Fitting a nanobody to ribosomal protein bL17

How does a binder grip a surface where oily side chains sit among amides and charges? That is the problem at this site on bL17, a protein of the bacterial large ribosomal subunit. Covering nonpolar atoms is usually favorable, but burying a polar group costs energy unless a new partner stands in for the water it loses.

The target sequence is: MRHKKLKGKLGRNSSHRSSLLANLSISLITHKKIETTHTKAKEVRKYVEKLVTIAKNNNLQAQREVQKVIRNKKASKVLFEEISPKYLERNGGYTRIVKTGFRKGDAASLAIIEFVE

The starting binder, a 124-residue nanobody, is: EVQLLESGGGEVQPGGSLRLSCAASGFTLGLYSMSWYRQAPGKQREWVSTILFFGAKLYAESVKGRFTISRDNAKNTLYLQMSSLRAEDTAVYYCAKLIDGNGRIRREEAYDYWGQGTLVTVKP

Predicted structure:
Amino acid sequence: MRHKKLKGKLGRNSSHRSSLLANLSISLITHKKIETTHTKAKEVRKYVEKLVTIAKNNNLQAQREVQKVIRNKKASKVLFEEISPKYLERNGGYTRIVKTGFRKGDAASLAIIEFVE
Amino acid sequence: EVQLLESGGGEVQPGGSLRLSCAASGFTLGLYSMSWYRQAPGKQREWVSTILFFGAKLYAESVKGRFTISRDNAKNTLYLQMSSLRAEDTAVYYCAKLIDGNGRIRREEAYDYWGQGTLVTVKP
Repeated sequence: MRHKKLKGKLGRNSSHRSSLLANLSISLITHKKIETTHTKAKEVRKYVEKLVTIAKNNNLQAQREVQKVIRNKKASKVLFEEISPKYLERNGGYTRIVKTGFRKGDAASLAIIEFVE
Repeated sequence: EVQLLESGGGEVQPGGSLRLSCAASGFTLGLYSMSWYRQAPGKQREWVSTILFFGAKLYAESVKGRFTISRDNAKNTLYLQMSSLRAEDTAVYYCAKLIDGNGRIRREEAYDYWGQGTLVTVKP
């Protein structure tokens, strides 16, 4: 039946995008600052700010939720021990995006995304 | 039954040191974020320091560099090492257990259990 075919296609697209976002999110968490295209920076911001909000709960349930998304123990540890404690009194707005130029070839807009002070 | 019992308070001269202890029973201290608060006579209770579940340590600006929060999970005990004490540190010190999953460490309502307090007096 065509439903299985459609489900497989949607699952594949979601899986590829989720892996890309997870890898970029791990890099941002680990290095506190990354450069990528402006479009990817906006997507990573949404993803990472949700993870920071979850990590602010600072308990076993939050640890399990983060690990389901960013299956990287080092990045998860940095998120809980270094990043989220800075934002306990804030809701959202943990990162900023600064446009830095254009990439040759396709002229994609480049940006830096980083955690705010 | 959850209980928090502070000890180690007393009188001290300016510049002196004290170590406060908070013995916990009825729960595993290391599975929760824990805080010290203090209340000076006639003033509102104020946040002093927090040790988060994962071990990050946070301090009020007025005590940063002078106070150190720590815990001993084997003894189920929270500590506050106070040094370079000043007259304005005179207060009743309370330990408190953060409600599981609540990250609002500077809000008193985020805490579900409080100790009875231990008095610290720093002579003028």

All structures and outcomes here are computed predictions, plausible but untested by experiment. Each mutant is made from, and compared with, the best design so far, called the template. Replacements are always in the nanobody, whose binding loops are CDR1, CDR2 and CDR3. Numbering runs sequentially along each chain, without an antibody scheme.

Q: Is a mutant with L to S at position 52 and G to L at position 101 likely to gain or lose affinity?

A: Likely to lose it. In the template, L52 of CDR2 rests against target N58, P85 and L88, while G101 of CDR3 grazes target N57 and N59. The mutant has no reliable pose. Lost nonpolar contact at 52 or added bulk at 101 could be responsible.

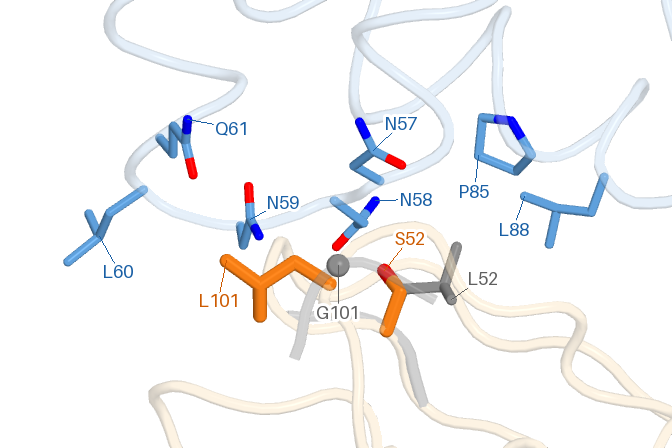
L to S at position 52 and G to L at position 101, overlaid on the template's pose, with old side chains gray, new ones orange and target residues, including N58, P85 and L88, blue. Here and below, any dashes link polar atoms that lie close in one sampled model; a bond that most other predictions lack is treated as absent in the text.

Q: Is predicted binding lower or higher after D to L at position 100?

A: Lower. The template's D100, in CDR3, hydrogen-bonds to target N59. A leucine side chain cannot make that bond, which may explain the loss, although the mutant's placement is uncertain.

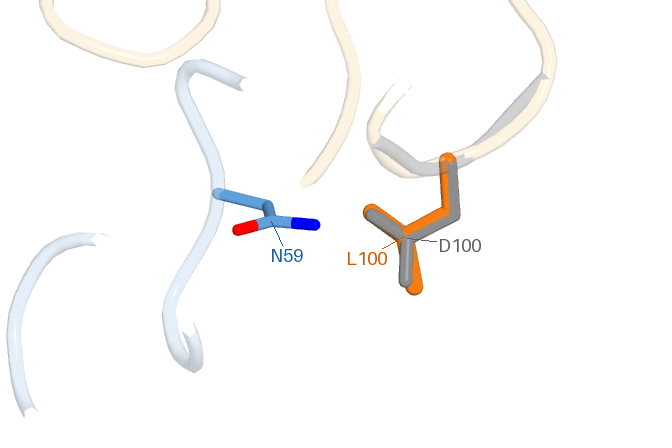
D to L at position 100 beside target N59, overlaid on the template's pose.

Q: Assume R to Y at position 106 is introduced. Is binding predicted to drop?

A: Yes, it is predicted to drop. R106 in CDR3 lies against target E89. A stiff, neutral ring may suit that acidic neighbor less than flexible, positive arginine does, but there is no dependable pose to check.

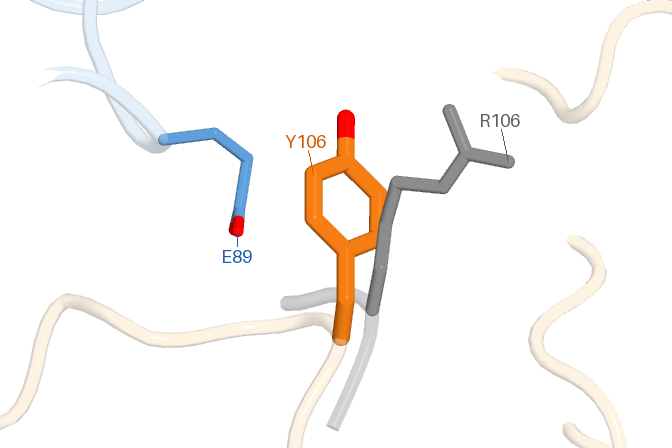
R to Y at position 106, with target E89.

Q: Is D to N at position 100, together with R to Y at position 106, expected to enhance or reduce affinity?

A: Expected to reduce it. The pair removes the charges facing target N59 and E89, and the new contacts are unresolved. Asparagine can still hydrogen-bond, and since the tyrosine is unfavorable alone, the effect at 100 remains unknown.

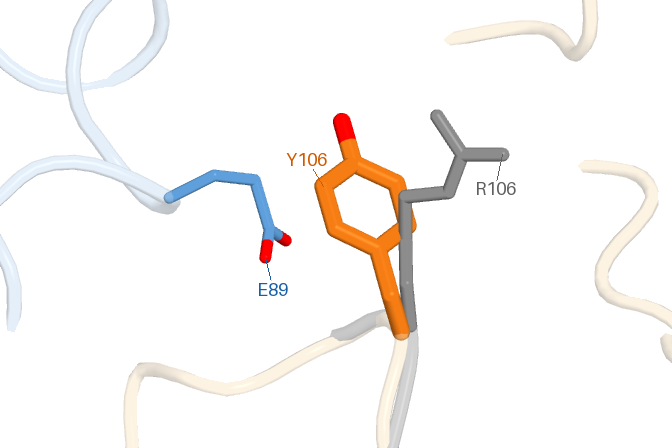
R to Y at position 106 near target E89, overlaid on the template's pose.

Q: Is the nanobody likely to gain or lose affinity with I to L at position 105?

A: Likely to lose it. I105 in CDR3 makes nonpolar contact with target L88. Leucine is the same size but branches farther from the backbone, so shape may matter here. The mutant cannot be placed well enough to confirm this.

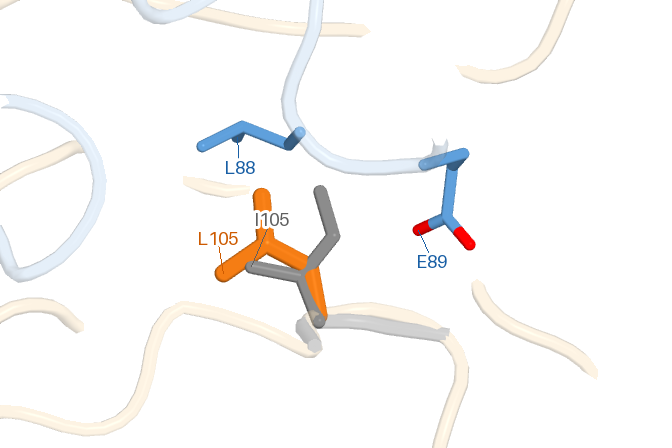
I to L at position 105, with target L88 and E89.

Q: Is computed binding lower or higher after L to Q at position 98 and D to P at position 100?

A: Lower. In CDR3, L98 has no lasting contact with the target, whereas D100 bonds to target N59. Proline gives up that side-chain bond and constrains the backbone. Glutamine might also disturb the loop, and no clear pose emerges.

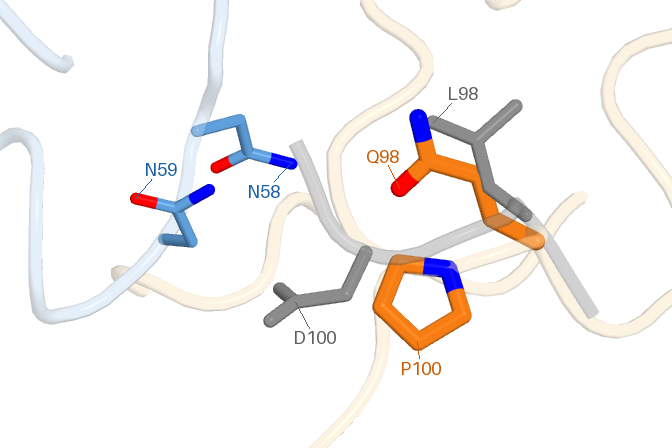
L to Q at position 98 and D to P at position 100, with target N58 and N59.

Q: Suppose we make L to D at position 52 and F to I at position 54. Is binding predicted to drop?

A: Yes, a drop is predicted. Both CDR2 residues touch target N58, with L52 also reaching target P85 and L88, and F54 target Q63 and F80. The new arrangement is uncertain. A charge beside proline and leucine is plausibly costly, though losing the ring may contribute.

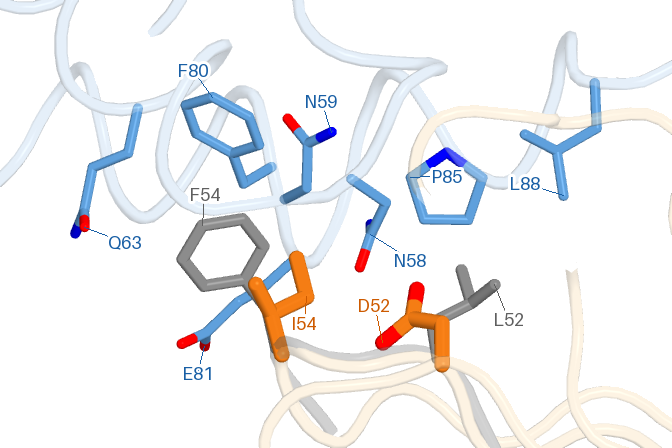
L to D at position 52 and F to I at position 54 near target N58, F80, P85 and L88, overlaid on the template's pose.

Q: Are S to H at position 33 and G to H at position 101 expected to enhance or reduce affinity?

A: Expected to reduce it. S33 in CDR1 only brushes target N58, as G101 does target N57 and N59. Histidine rings may be too large for these spots, but without a trustworthy pose, crowding is only an inference.

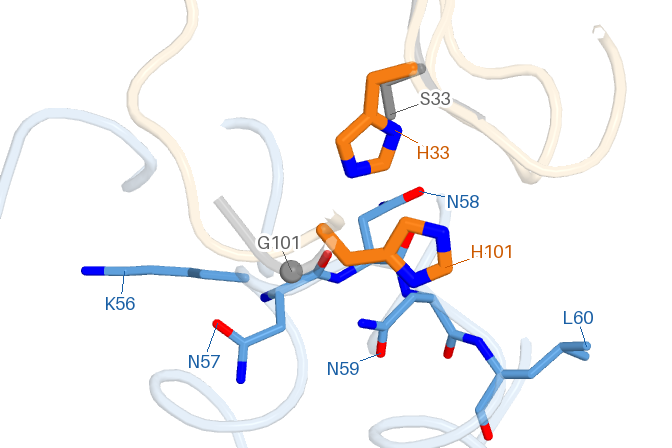
S to H at position 33 and G to H at position 101 near target N57, N58 and N59, overlaid on the template's pose.

Q: With S to P at position 33 and R to S at position 106, is affinity likely to be gained or lost?

A: Likely lost. Proline could reshape CDR1 near target N58, and serine lacks arginine's reach toward target E89. The mutant's contacts are unsettled, and neither replacement can be singled out.

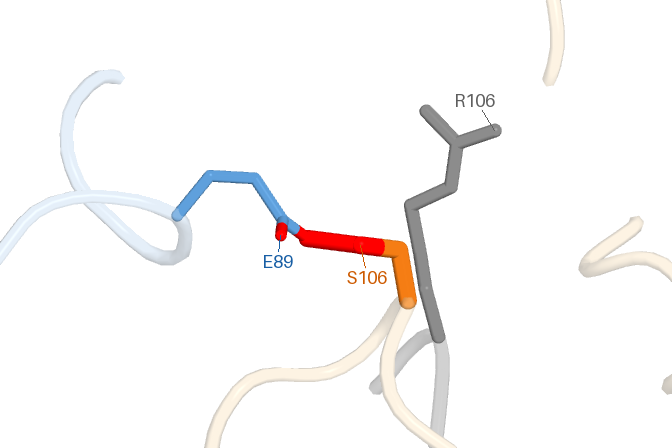
R to S at position 106, with target E89.

Q: Is modelled binding lower or higher after A to Y at position 56 and N to Q at position 102?

A: Lower. The small A56 of CDR2 sits against target P85, and N102 of CDR3 skims target N57. Tyrosine may not fit where a methyl group does, but the pose is unreliable and glutamine could share the blame.

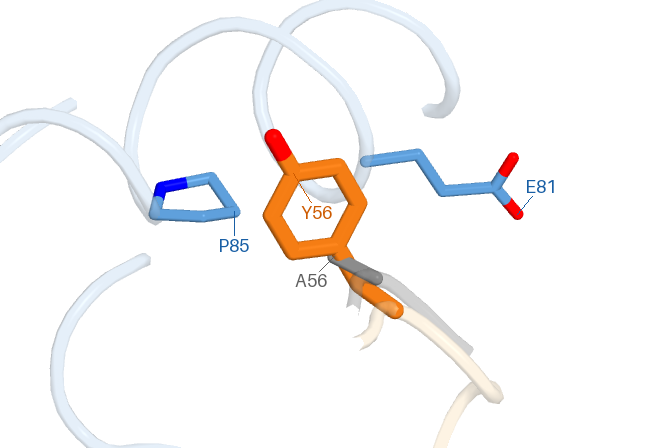
A to Y at position 56, with target E81 and P85.

Q: Assume G to S at position 103 and E to P at position 108 are introduced. Is binding predicted to drop?

A: No, it is predicted to rise sharply. G103 in CDR3 hardly reaches target K56 and L88, whereas serine settles against K56. Position 108 makes no steady target contact before or after. Losing a glycine and adding a proline could each stiffen the loop in a useful shape, so the credit belongs to the pair. Both carry forward in the new template.

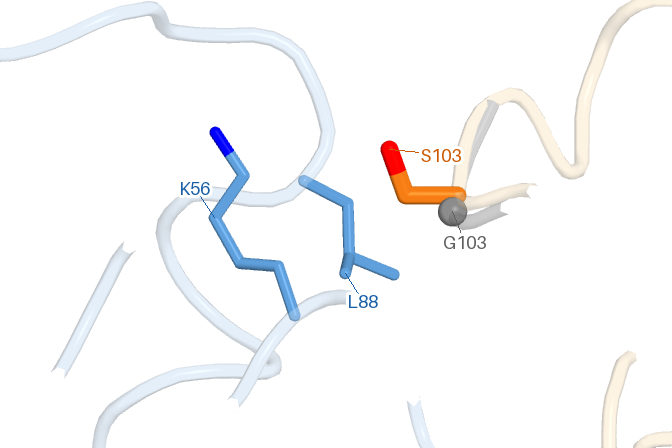
G to S at position 103, with target K56 and L88.

Q: Is F to W at position 54 expected to enhance or reduce affinity?

A: Expected to reduce it greatly. Tryptophan meets target N58, Q63 and F80, just as phenylalanine does. Elsewhere, binder D100 gains contact with target N59, but binder L52 and A56 lose target L88 and P85, respectively. The larger ring may lever its CDR2 neighbors off that nonpolar patch.

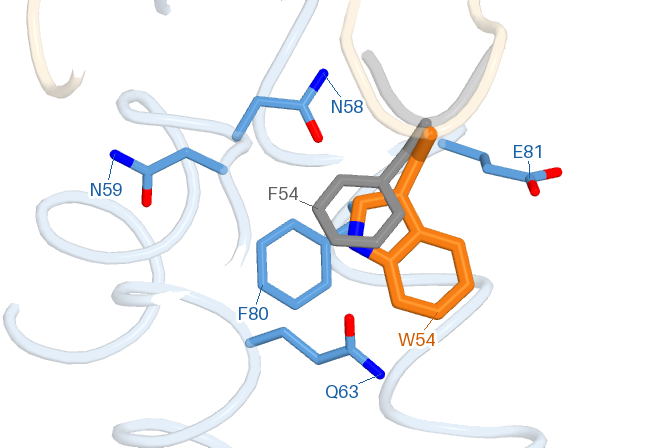
F to W at position 54, with target N58, Q63 and F80.

Q: Is a mutant with F to V at position 53 and F to G at position 54 likely to gain or lose affinity?

A: Likely to lose a great deal. Valine keeps the contacts that F53 in CDR2 makes with target N58, N59 and L60. Glycine at 54 gives up target N58 and F80 and merely grazes Q63 and E81, while binder L52 loses target L88. The contacts point toward the missing side chain at 54, though it is not tested alone.

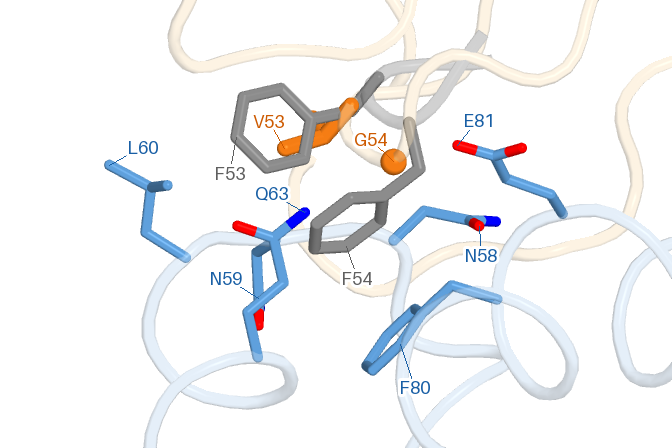
F to V at position 53 and F to G at position 54, with target N58, L60, Q63 and F80.

Q: Is predicted binding lower or higher after F to V at position 54 and R to A at position 106?

A: Neither; the prediction is essentially the same. Valine retains only target F80, and alanine scarcely reaches target E89. Binder L52 and A56 lose target L88 and P85, but binder R107 forms a salt bridge with target E89, which may compensate. The tryptophan mutant loses those same L52 and A56 contacts, so their loss alone does not decide the outcome. The template stays unchanged.

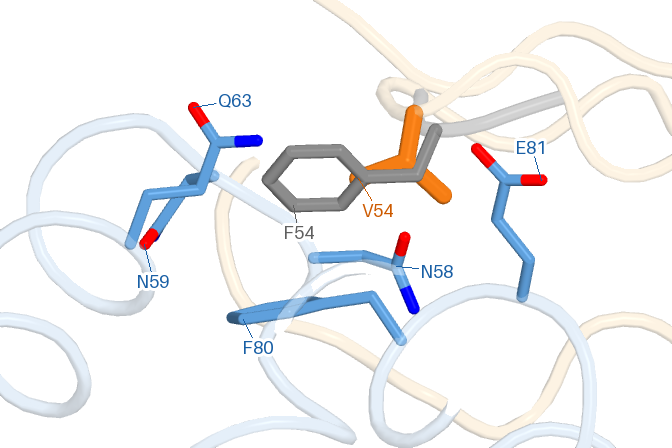
F to V at position 54, with target N58, Q63 and F80.

Q: Suppose we make A to S at position 56 and I to N at position 105. Is binding predicted to drop?

A: Yes, it is predicted to drop steeply. The template's A56 and I105 cover target P85 and L88. Both replacements offer polar groups to nonpolar side chains, a plausible mismatch, although the mutant has no convincing pose.

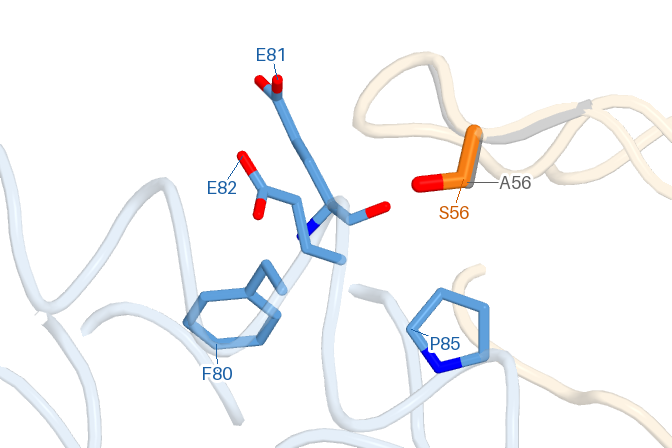
A to S at position 56 near target E81 and P85, overlaid on the template's pose.

Q: Is L to E at position 58 expected to enhance or reduce affinity?

A: Expected to reduce it greatly. The binder's L58, in CDR2, leans on target P85. Glutamate would bring a charge to that nonpolar ring, on a surface that already carries acidic residues. This is a likely cause, but the new contacts cannot be read.

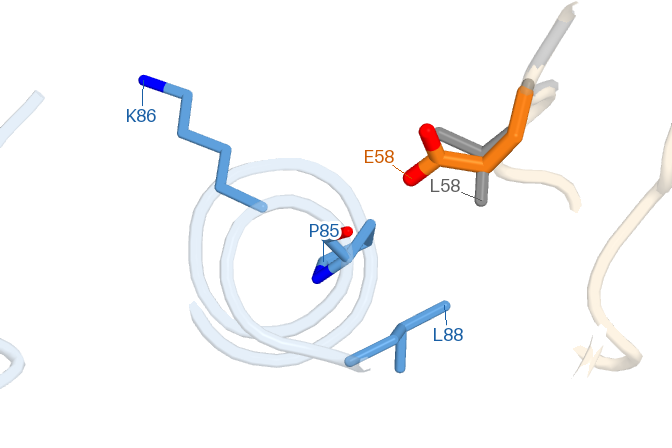
L to E at position 58 near target P85, K86 and L88, overlaid on the template's pose.

Q: Is the nanobody likely to gain or lose affinity with F to T at position 53?

A: Likely to gain it. Phenylalanine spreads across target N58, N59 and L60. Threonine touches only N58, but hydrogen-bonds to its backbone. A well-placed polar partner seems to suit this target loop better than a broad ring does, and the replacement is kept.

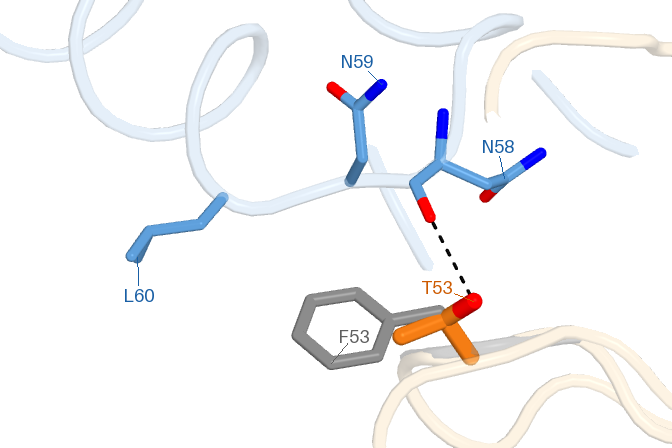
F to T at position 53, with target N58, N59 and L60.

The best design combines F to T at position 53, G to S at position 103 and E to P at position 108. It is predicted to bind far better than the start, with a confidently modelled interface.

Its sequence is: EVQLLESGGGEVQPGGSLRLSCAASGFTLGLYSMSWYRQAPGKQREWVSTILTFGAKLYAESVKGRFTISRDNAKNTLYLQMSSLRAEDTAVYYCAKLIDGNSRIRRPEAYDYWGQGTLVTVKP

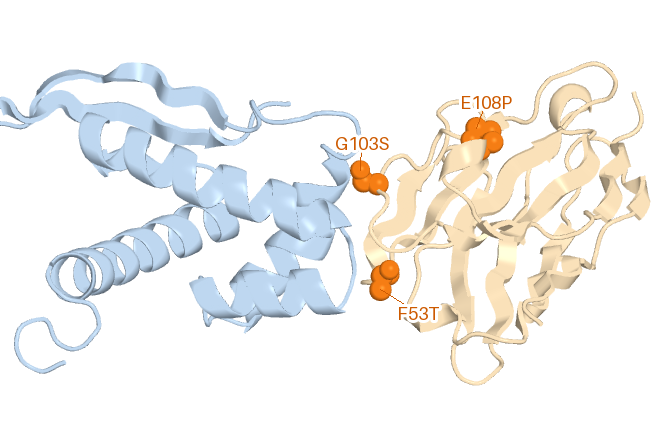
The whole final complex, with the target pale blue, the binder pale orange and side chains that differ from the start as orange spheres.

So what does this target want? The predictions favor nonpolar cover for its nonpolar residues: binder L52 against target P85 and L88, a small A56 against P85, and I105 against L88, where even leucine fares worse. Binder position 54 appears to need a hydrophobic side chain that reaches target F80. Phenylalanine serves, and valine is tolerated alongside alanine at 106.

Around that patch, they favor short polar side chains. In the best design, binder T53 hydrogen-bonds to the backbone of target N58, and binder D100 to target N59. Binder S103 rests against target K56 and L88 and bonds to the L88 backbone, though its benefit is only seen together with binder P108.

The predictions argue against tryptophan at binder position 54, glutamate at 58, leucine at 100 and tyrosine at 106. More tentatively, since the evidence comes from paired replacements, they discourage added bulk at 33, 56 and 101, glycine at 54, and polar side chains at 52, 56 and 105.